# Reshaping a minibinder for a Streptomyces heme-binding protein

The binder covers a largely helical surface of a heme-binding protein from Streptomyces, where acidic side chains lie beside hydrophobic ones and loops line the edges.

Target: MTTVEQLGATVTETRTITLAGAQQGITAALRKAEELGARVAIVVLDAGGHVQALARMDGAPAVATSVAQNKASTALVVRTPTNEFAEAIKQDAVLVSSLASQPGMALFSGGLPLVSDGTPVGSIGVSGGMGDEDLNVAQAGAAAIV

Starting binder: SFTPQQRLLIRIGKKSLRALPKKEARRLLRKIERARDGPSMEAALVEAFRAVGNPYLVRAVEVAFAN

Structure prediction before any mutation:
Amino acid sequence: MTTVEQLGATVTETRTITLAGAQQGITAALRKAEELGARVAIVVLDAGGHVQALARMDGAPAVATSVAQNKASTALVVRTPTNEFAEAIKQDAVLVSSLASQPGMALFSGGLPLVSDGTPVGSIGVSGGMGDEDLNVAQAGAAAIV
Amino acid sequence: SFTPQQRLLIRIGKKSLRALPKKEARRLLRKIERARDGPSMEAALVEAFRAVGNPYLVRAVEVAFAN
């Protein structure tokens, strides 16, 4: 009988945000948006990039939902706030234009990775606000989760 | 001294260590803090961003520390 060479474990565990965690983050983010007078969409993704929870405020632009999801997806992949990532790569025009054209990418402020005890567990994205509002709302949501 | 872009990448590199287990994060933080020149800083940041799993920031480091 021929044995197959084993290269390592074939499965692993992934820690991810729960629905309850995502809802708590959205609640905190919504409170911050109301405080700022902003009308936003908020998206929380799990560790696998799937929407765990989503809220769109009345009066938020329809495009805000898809942009918020793309900010969350970007932050999950790059494990860096989207505004900081954008600033780090902005002088490489070929990289910026190449990444910006990819589905699920948004290279501007409002996306944050969610990290718990040194493990990425999801992301949050916010869009529809002005100035620093998307980032401030995302930060309030993140602080309620991690 | 480091350029403004290099300083930005150092800051991001230190922050990104939060996404790693504590022992690995402390080891990499010490490498960044002990780096005294461009080549040693580049090596530390490349290792950090590889550990975090961000190849785009690895590229950004390599560009910022060229020369």

All structures and changes in binding described here are predictions, not measurements. Each step alters the parent, the best design so far, and carries forward only if it improves on it. Residues numbered up to 67 are the binder's; higher numbers are the target's.

## K15→R and V63→Y

In binder helix 1, K15 forms a salt bridge with target E84, while V63 in helix 4 has no lasting partner. What do K15→R and V63→Y do?

The predicted effect is positive, and both carry forward. R15 keeps the bridge; Y63 lies against Q91 and D92 and hydrogen-bonds to the Q91 backbone. Tyrosine's reach may help, though either substitution could be responsible.

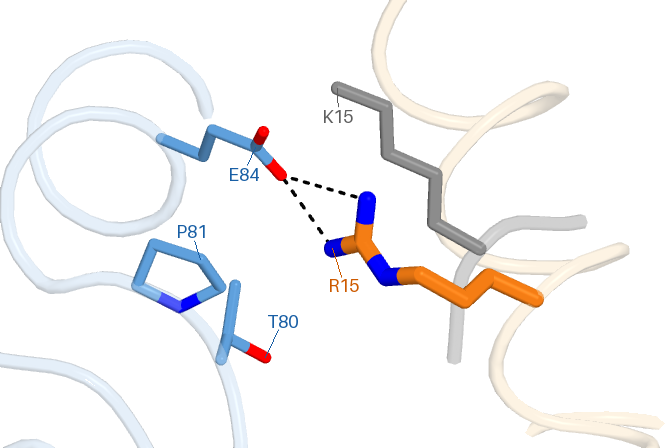
K15→R beside target T80, P81 and E84, with the old side chain gray, the new orange and target residues blue. Each close-up shows one of several predicted models, with close polar atoms joined by dashes; the discussion ignores those that don't recur across predictions.

## L8→V, A19→M and N54→V

In helix 1, L8 touches target E84, E87 and A88, and A19 grazes G118. Loop residue N54 hydrogen-bonds to the V78 backbone. How do L8→V, A19→M and N54→V fare?

Together they have a positive predicted effect and join the parent. V8 gives up E84, but M19 reaches R79 and V115, and V54 rests on V78 and R79. Added nonpolar contact plausibly outweighs the lost hydrogen bond.

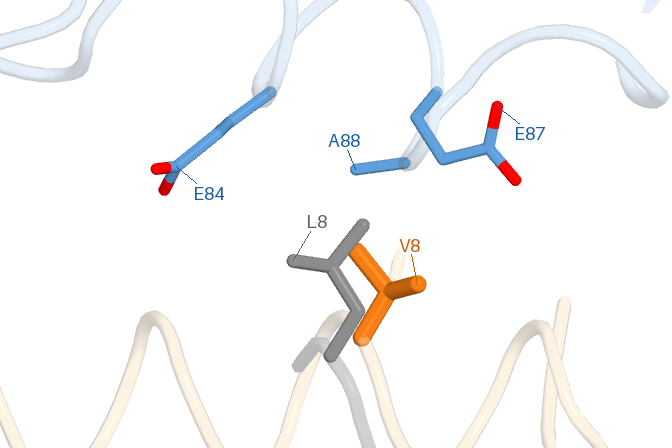
L8→V beside target E84, E87 and A88.

## Q5→R and Y63→R

Q5 in helix 1 hydrogen-bonds to the target backbone at E87 and A88, as Y63 does at Q91. What if both become arginine?

The predicted effect is strongly negative. R5 touches Q91 and R63 forms a salt bridge with D92, which apparently cannot compensate for losing those backbone bonds.

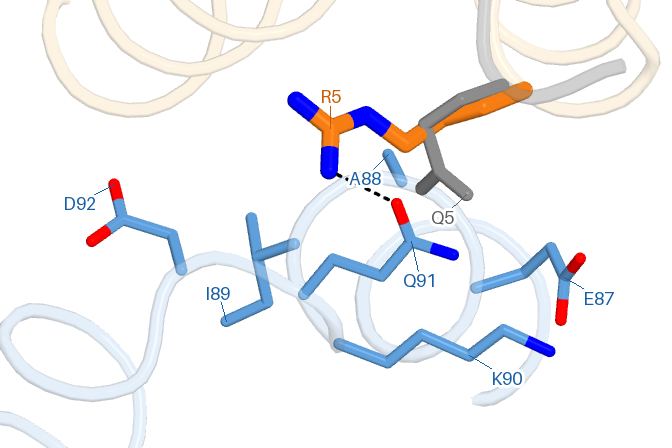
Q5→R near target E87, A88 and Q91.

## R15→K and V52→I

R15 touches target P81 and pairs with E84; V52 in helix 3 hydrogen-bonds through its backbone to R79. What follows from R15→K and V52→I?

This step's predicted effect is negative. The polar links survive, but position 15 leaves P81, and binder V8 and I12 lose A88 and T80 respectively. Helix 1 may sit less snugly.

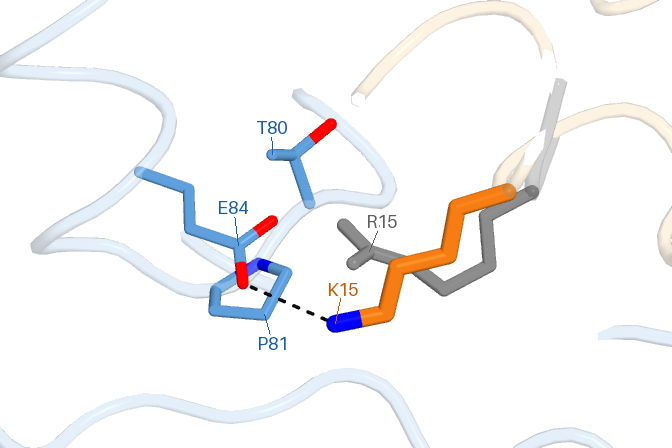
R15→K beside target T80, P81 and E84.

## V8→I and M41→I

V8 touches target E87 and A88, while M41 in helix 3 makes no consistent target contact. What does isoleucine at both positions bring?

The predicted effect is positive, making this the parent. I8 also reaches E84, and binder Q5 trades its A88 backbone bond for a hydrogen bond to E87. The extra carbon at position 8 may improve the fit, although I41 could contribute indirectly.

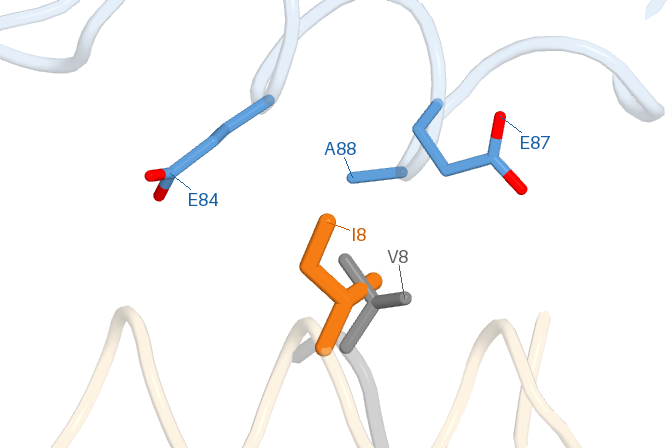
V8→I beside target E84, E87 and A88.

## I8→L and R18→A

I8 lies against target E84, E87 and A88; R18, further along helix 1, meets V115. How do I8→L and R18→A compare?

They have a negative predicted effect. L8 keeps the same neighbors, A18 only brushes G118, and binder Q5 rearranges its contacts. Either leucine's different branching or the lost V115 contact could be the cause.

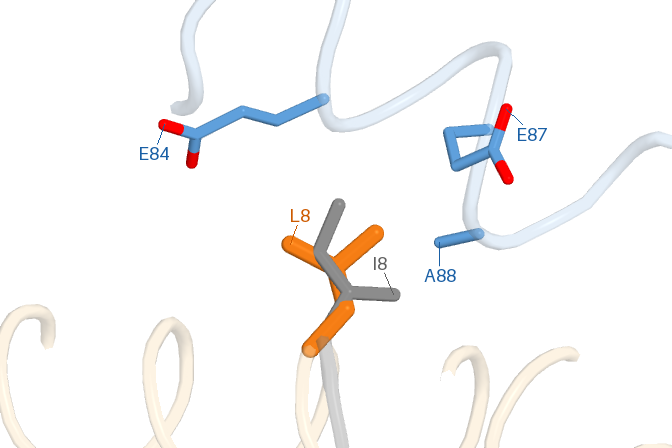
I8→L beside target E84, E87 and A88.

## R18→L and L57→W

R18 rests on target V115, and L57 in helix 4 on F85. What happens with R18→L and L57→W?

The predicted effect is negative. W57 touches V78, T80, F85 and A88 and hydrogen-bonds to the V78 backbone, yet L18 loses V115 and binder V54 loses V78. The bulky ring may gain contacts at its neighbors' expense.

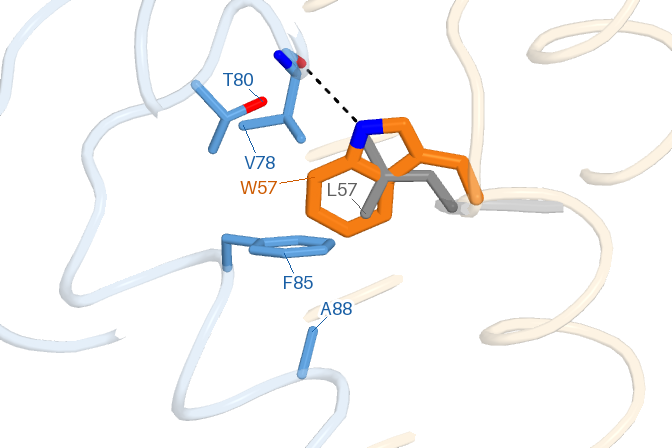
L57→W among target V78, T80, F85 and A88.

## R18→E and L57→I

With the parent's R18 still on target V115 and L57 on F85, what about R18→E and L57→I?

Here the predicted effect is strongly negative. The binder cannot be placed reliably, so contacts offer no explanation. Charge reversal near an acidic surface is one possible cause.

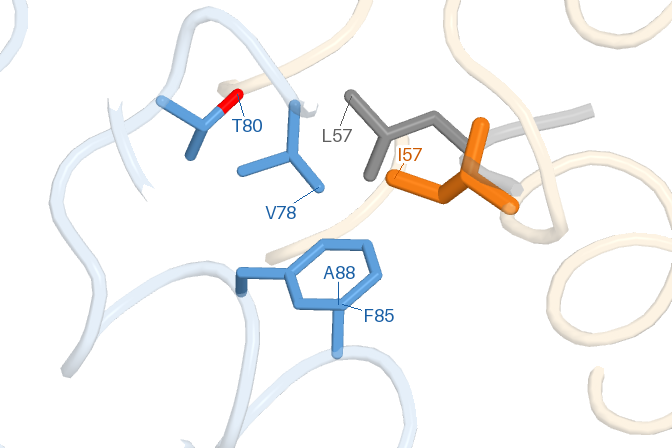
L57→I with target V78, T80, F85 and A88.

## R11→K and M19→A

R11 in helix 1 forms a salt bridge with target E84, and M19 touches R79 and V115. What comes of R11→K and M19→A?

The pair's predicted effect is negative. K11 keeps the bridge, and A19 gains a backbone-to-backbone hydrogen bond with G118. However, positions 18 and 19 both lose V115, suggesting that methionine's packing matters more.

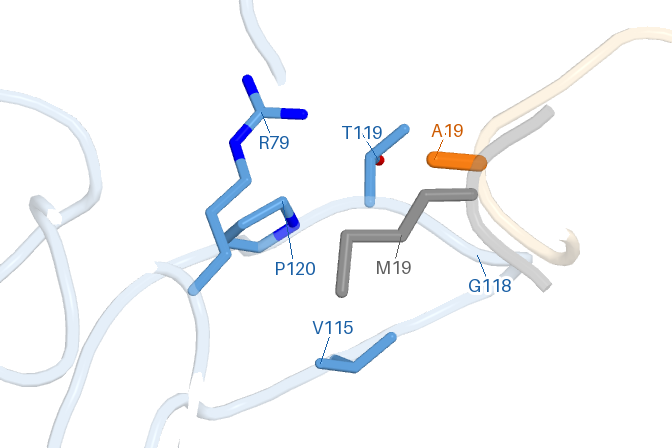
M19→A near target R79, V115 and G118.

## M19→S, V54→N and Y63→R

M19 meets target R79 and V115, V54 meets V78 and R79, and Y63 meets Q91 and D92. How do M19→S, V54→N and Y63→R perform?

A large negative effect is predicted. S19 scarcely reaches G118, N54 hydrogen-bonds to the V78 backbone, and R63 pairs with D92 but loses Q91. These polar links seem a poor exchange for packing.

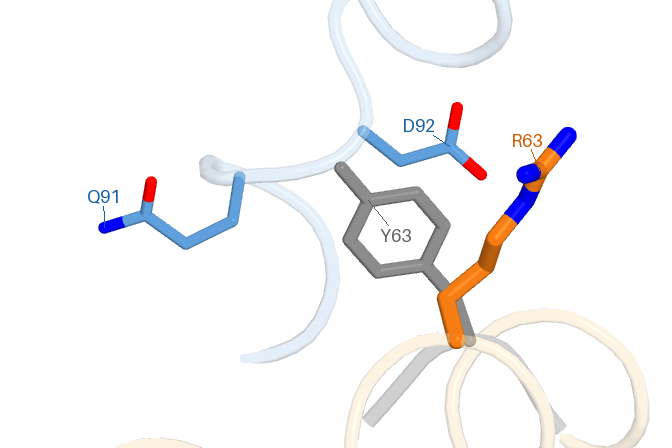
Y63→R beside target Q91 and D92.

## I8→K and R15→Y

I8 sits on target E84, E87 and A88, and R15 pairs with E84. What do I8→K and R15→Y produce?

Their predicted effect is strongly negative, and no trustworthy complex emerges. Tyrosine cannot form the salt bridge, and lysine may replace isoleucine's packing poorly despite the nearby acids.

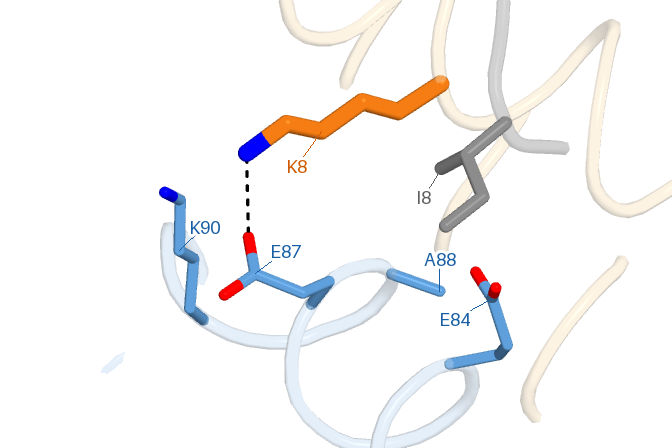
I8→K with target E84, E87, A88 and K90.

## L57→H and R59→M

In helix 4, L57 touches target F85, while R59 pairs with D92 and lies against L95. Where do L57→H and R59→M lead?

The predicted effect is negative by a wide margin. H57 hydrogen-bonds to T80 and the V78 backbone, M59 keeps L95 without the salt bridge, and the binder shifts. The lost charge or a polar ring beside F85 may be responsible.

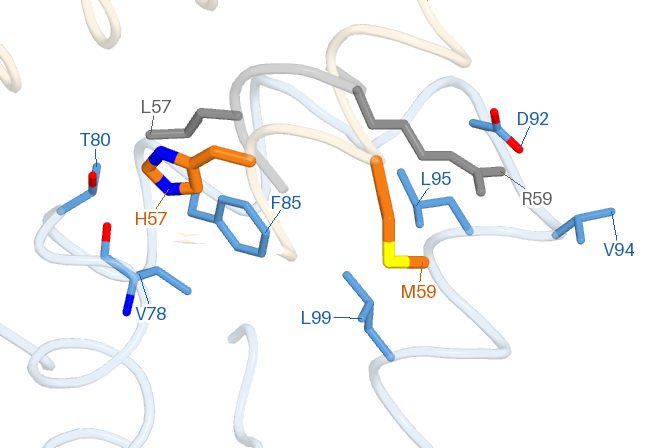
R59→M and L57→H among target V78, T80, F85, D92 and L95.

## Q5→E, Y56→Q and L57→Q

Q5 hydrogen-bonds to target E87. In helix 4, Y56 touches F85 and L99, and L57 also touches F85. What results from Q5→E, Y56→Q and L57→Q?

The predicted effect is strongly negative, with the binder's placement uncertain. Glutamines probably cover the hydrophobic patch poorly, and E5 may repel E87.

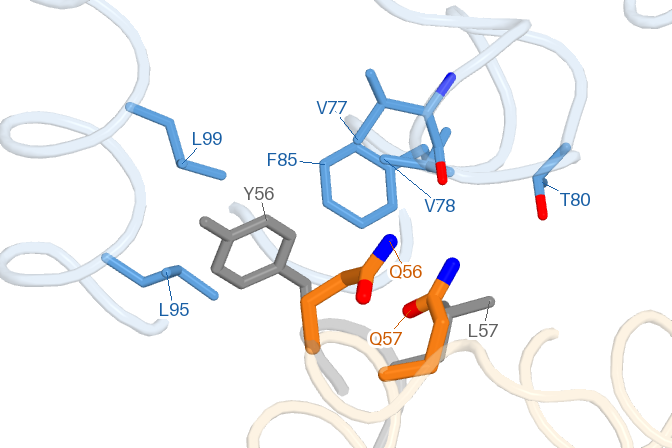
Y56→Q and L57→Q laid onto the parent's pose, near target F85, L95 and L99.

## M19→I and Y63→H

M19 touches target R79 and V115, and Y63 hydrogen-bonds to the Q91 backbone. How do M19→I and Y63→H turn out?

A negative effect is predicted. I19 adds G118 and P120, while H63 stays against Q91 and D92 without the hydrogen bond. That loss, along with a bond from binder Q5 to E87, may outweigh the gains.

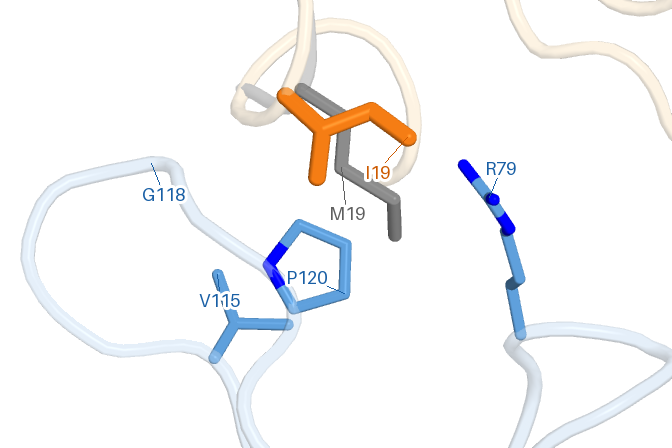
M19→I among target R79, V115, G118 and P120.

## I12→Y and R15→Q

I12 in helix 1 rests on target T80 and E84, and R15 pairs with E84. What do I12→Y and R15→Q change?

The step has a strongly negative predicted effect and yields no dependable binding arrangement. Tyrosine may crowd the site, while glutamine removes a charge facing E84.

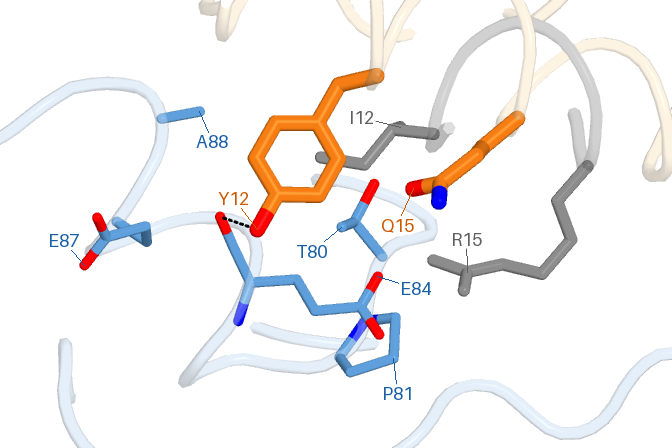
I12→Y and R15→Q with target T80, P81 and E84.

## M19→I, V54→K and R59→Y

M19 and V54 both touch target R79, along with V115 and V78 respectively; R59 pairs with D92. What about M19→I, V54→K and R59→Y?

The predicted effect is large and negative, with no reliable complex to inspect. K54 might repel R79, and Y59 cannot keep the salt bridge.

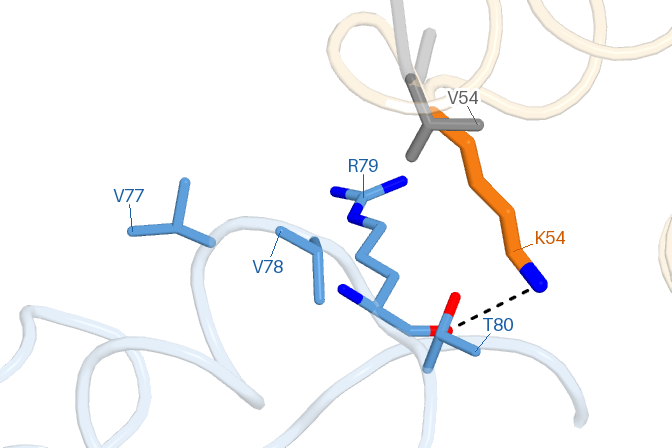
V54→K with target V77, V78, R79 and T80.

## The resulting design

The best design comes from the V8→I and M41→I step. Relative to the start it carries L8→I, K15→R, A19→M, M41→I, N54→V and V63→Y. Its predicted binding is far better, and its interface is confidently modelled.

Final binder: SFTPQQRILIRIGKRSLRMLPKKEARRLLRKIERARDGPSIEAALVEAFRAVGVPYLVRAVEYAFAN

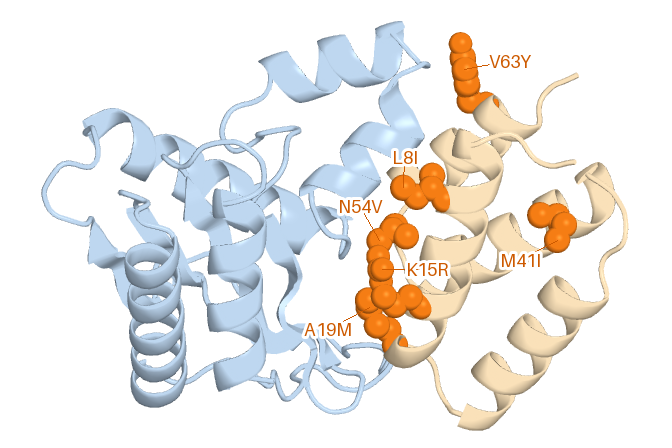
The final complex, with the target pale blue, the binder pale orange and side chains that differ from the start as orange spheres.

## What this target wants

No substitution is tested alone, so individual preferences are inferred. Along binder helix 1, the predictions favor isoleucines at 8 and 12 against the target surface around E84, arginines at 11 and 15 pairing with that acid, and Q5 hydrogen-bonding to E87. The long side chains of R18 and M19 reach V115.

Elsewhere they favor a small hydrophobic V54 against V78 and R79, with aromatic Y56 and aliphatic L57 covering F85. R59 supplies a positive charge for D92, and Y63 a ring that can also hydrogen-bond to the Q91 backbone.

They disfavor removing the charges at 15 or 59, shortening 18 or 19, replacing Y63 with arginine or histidine, and putting polar residues in place of the packing side chains at 8, 54, 56 or 57. Extra contacts alone, as with W57 or I19, do not ensure better predicted binding.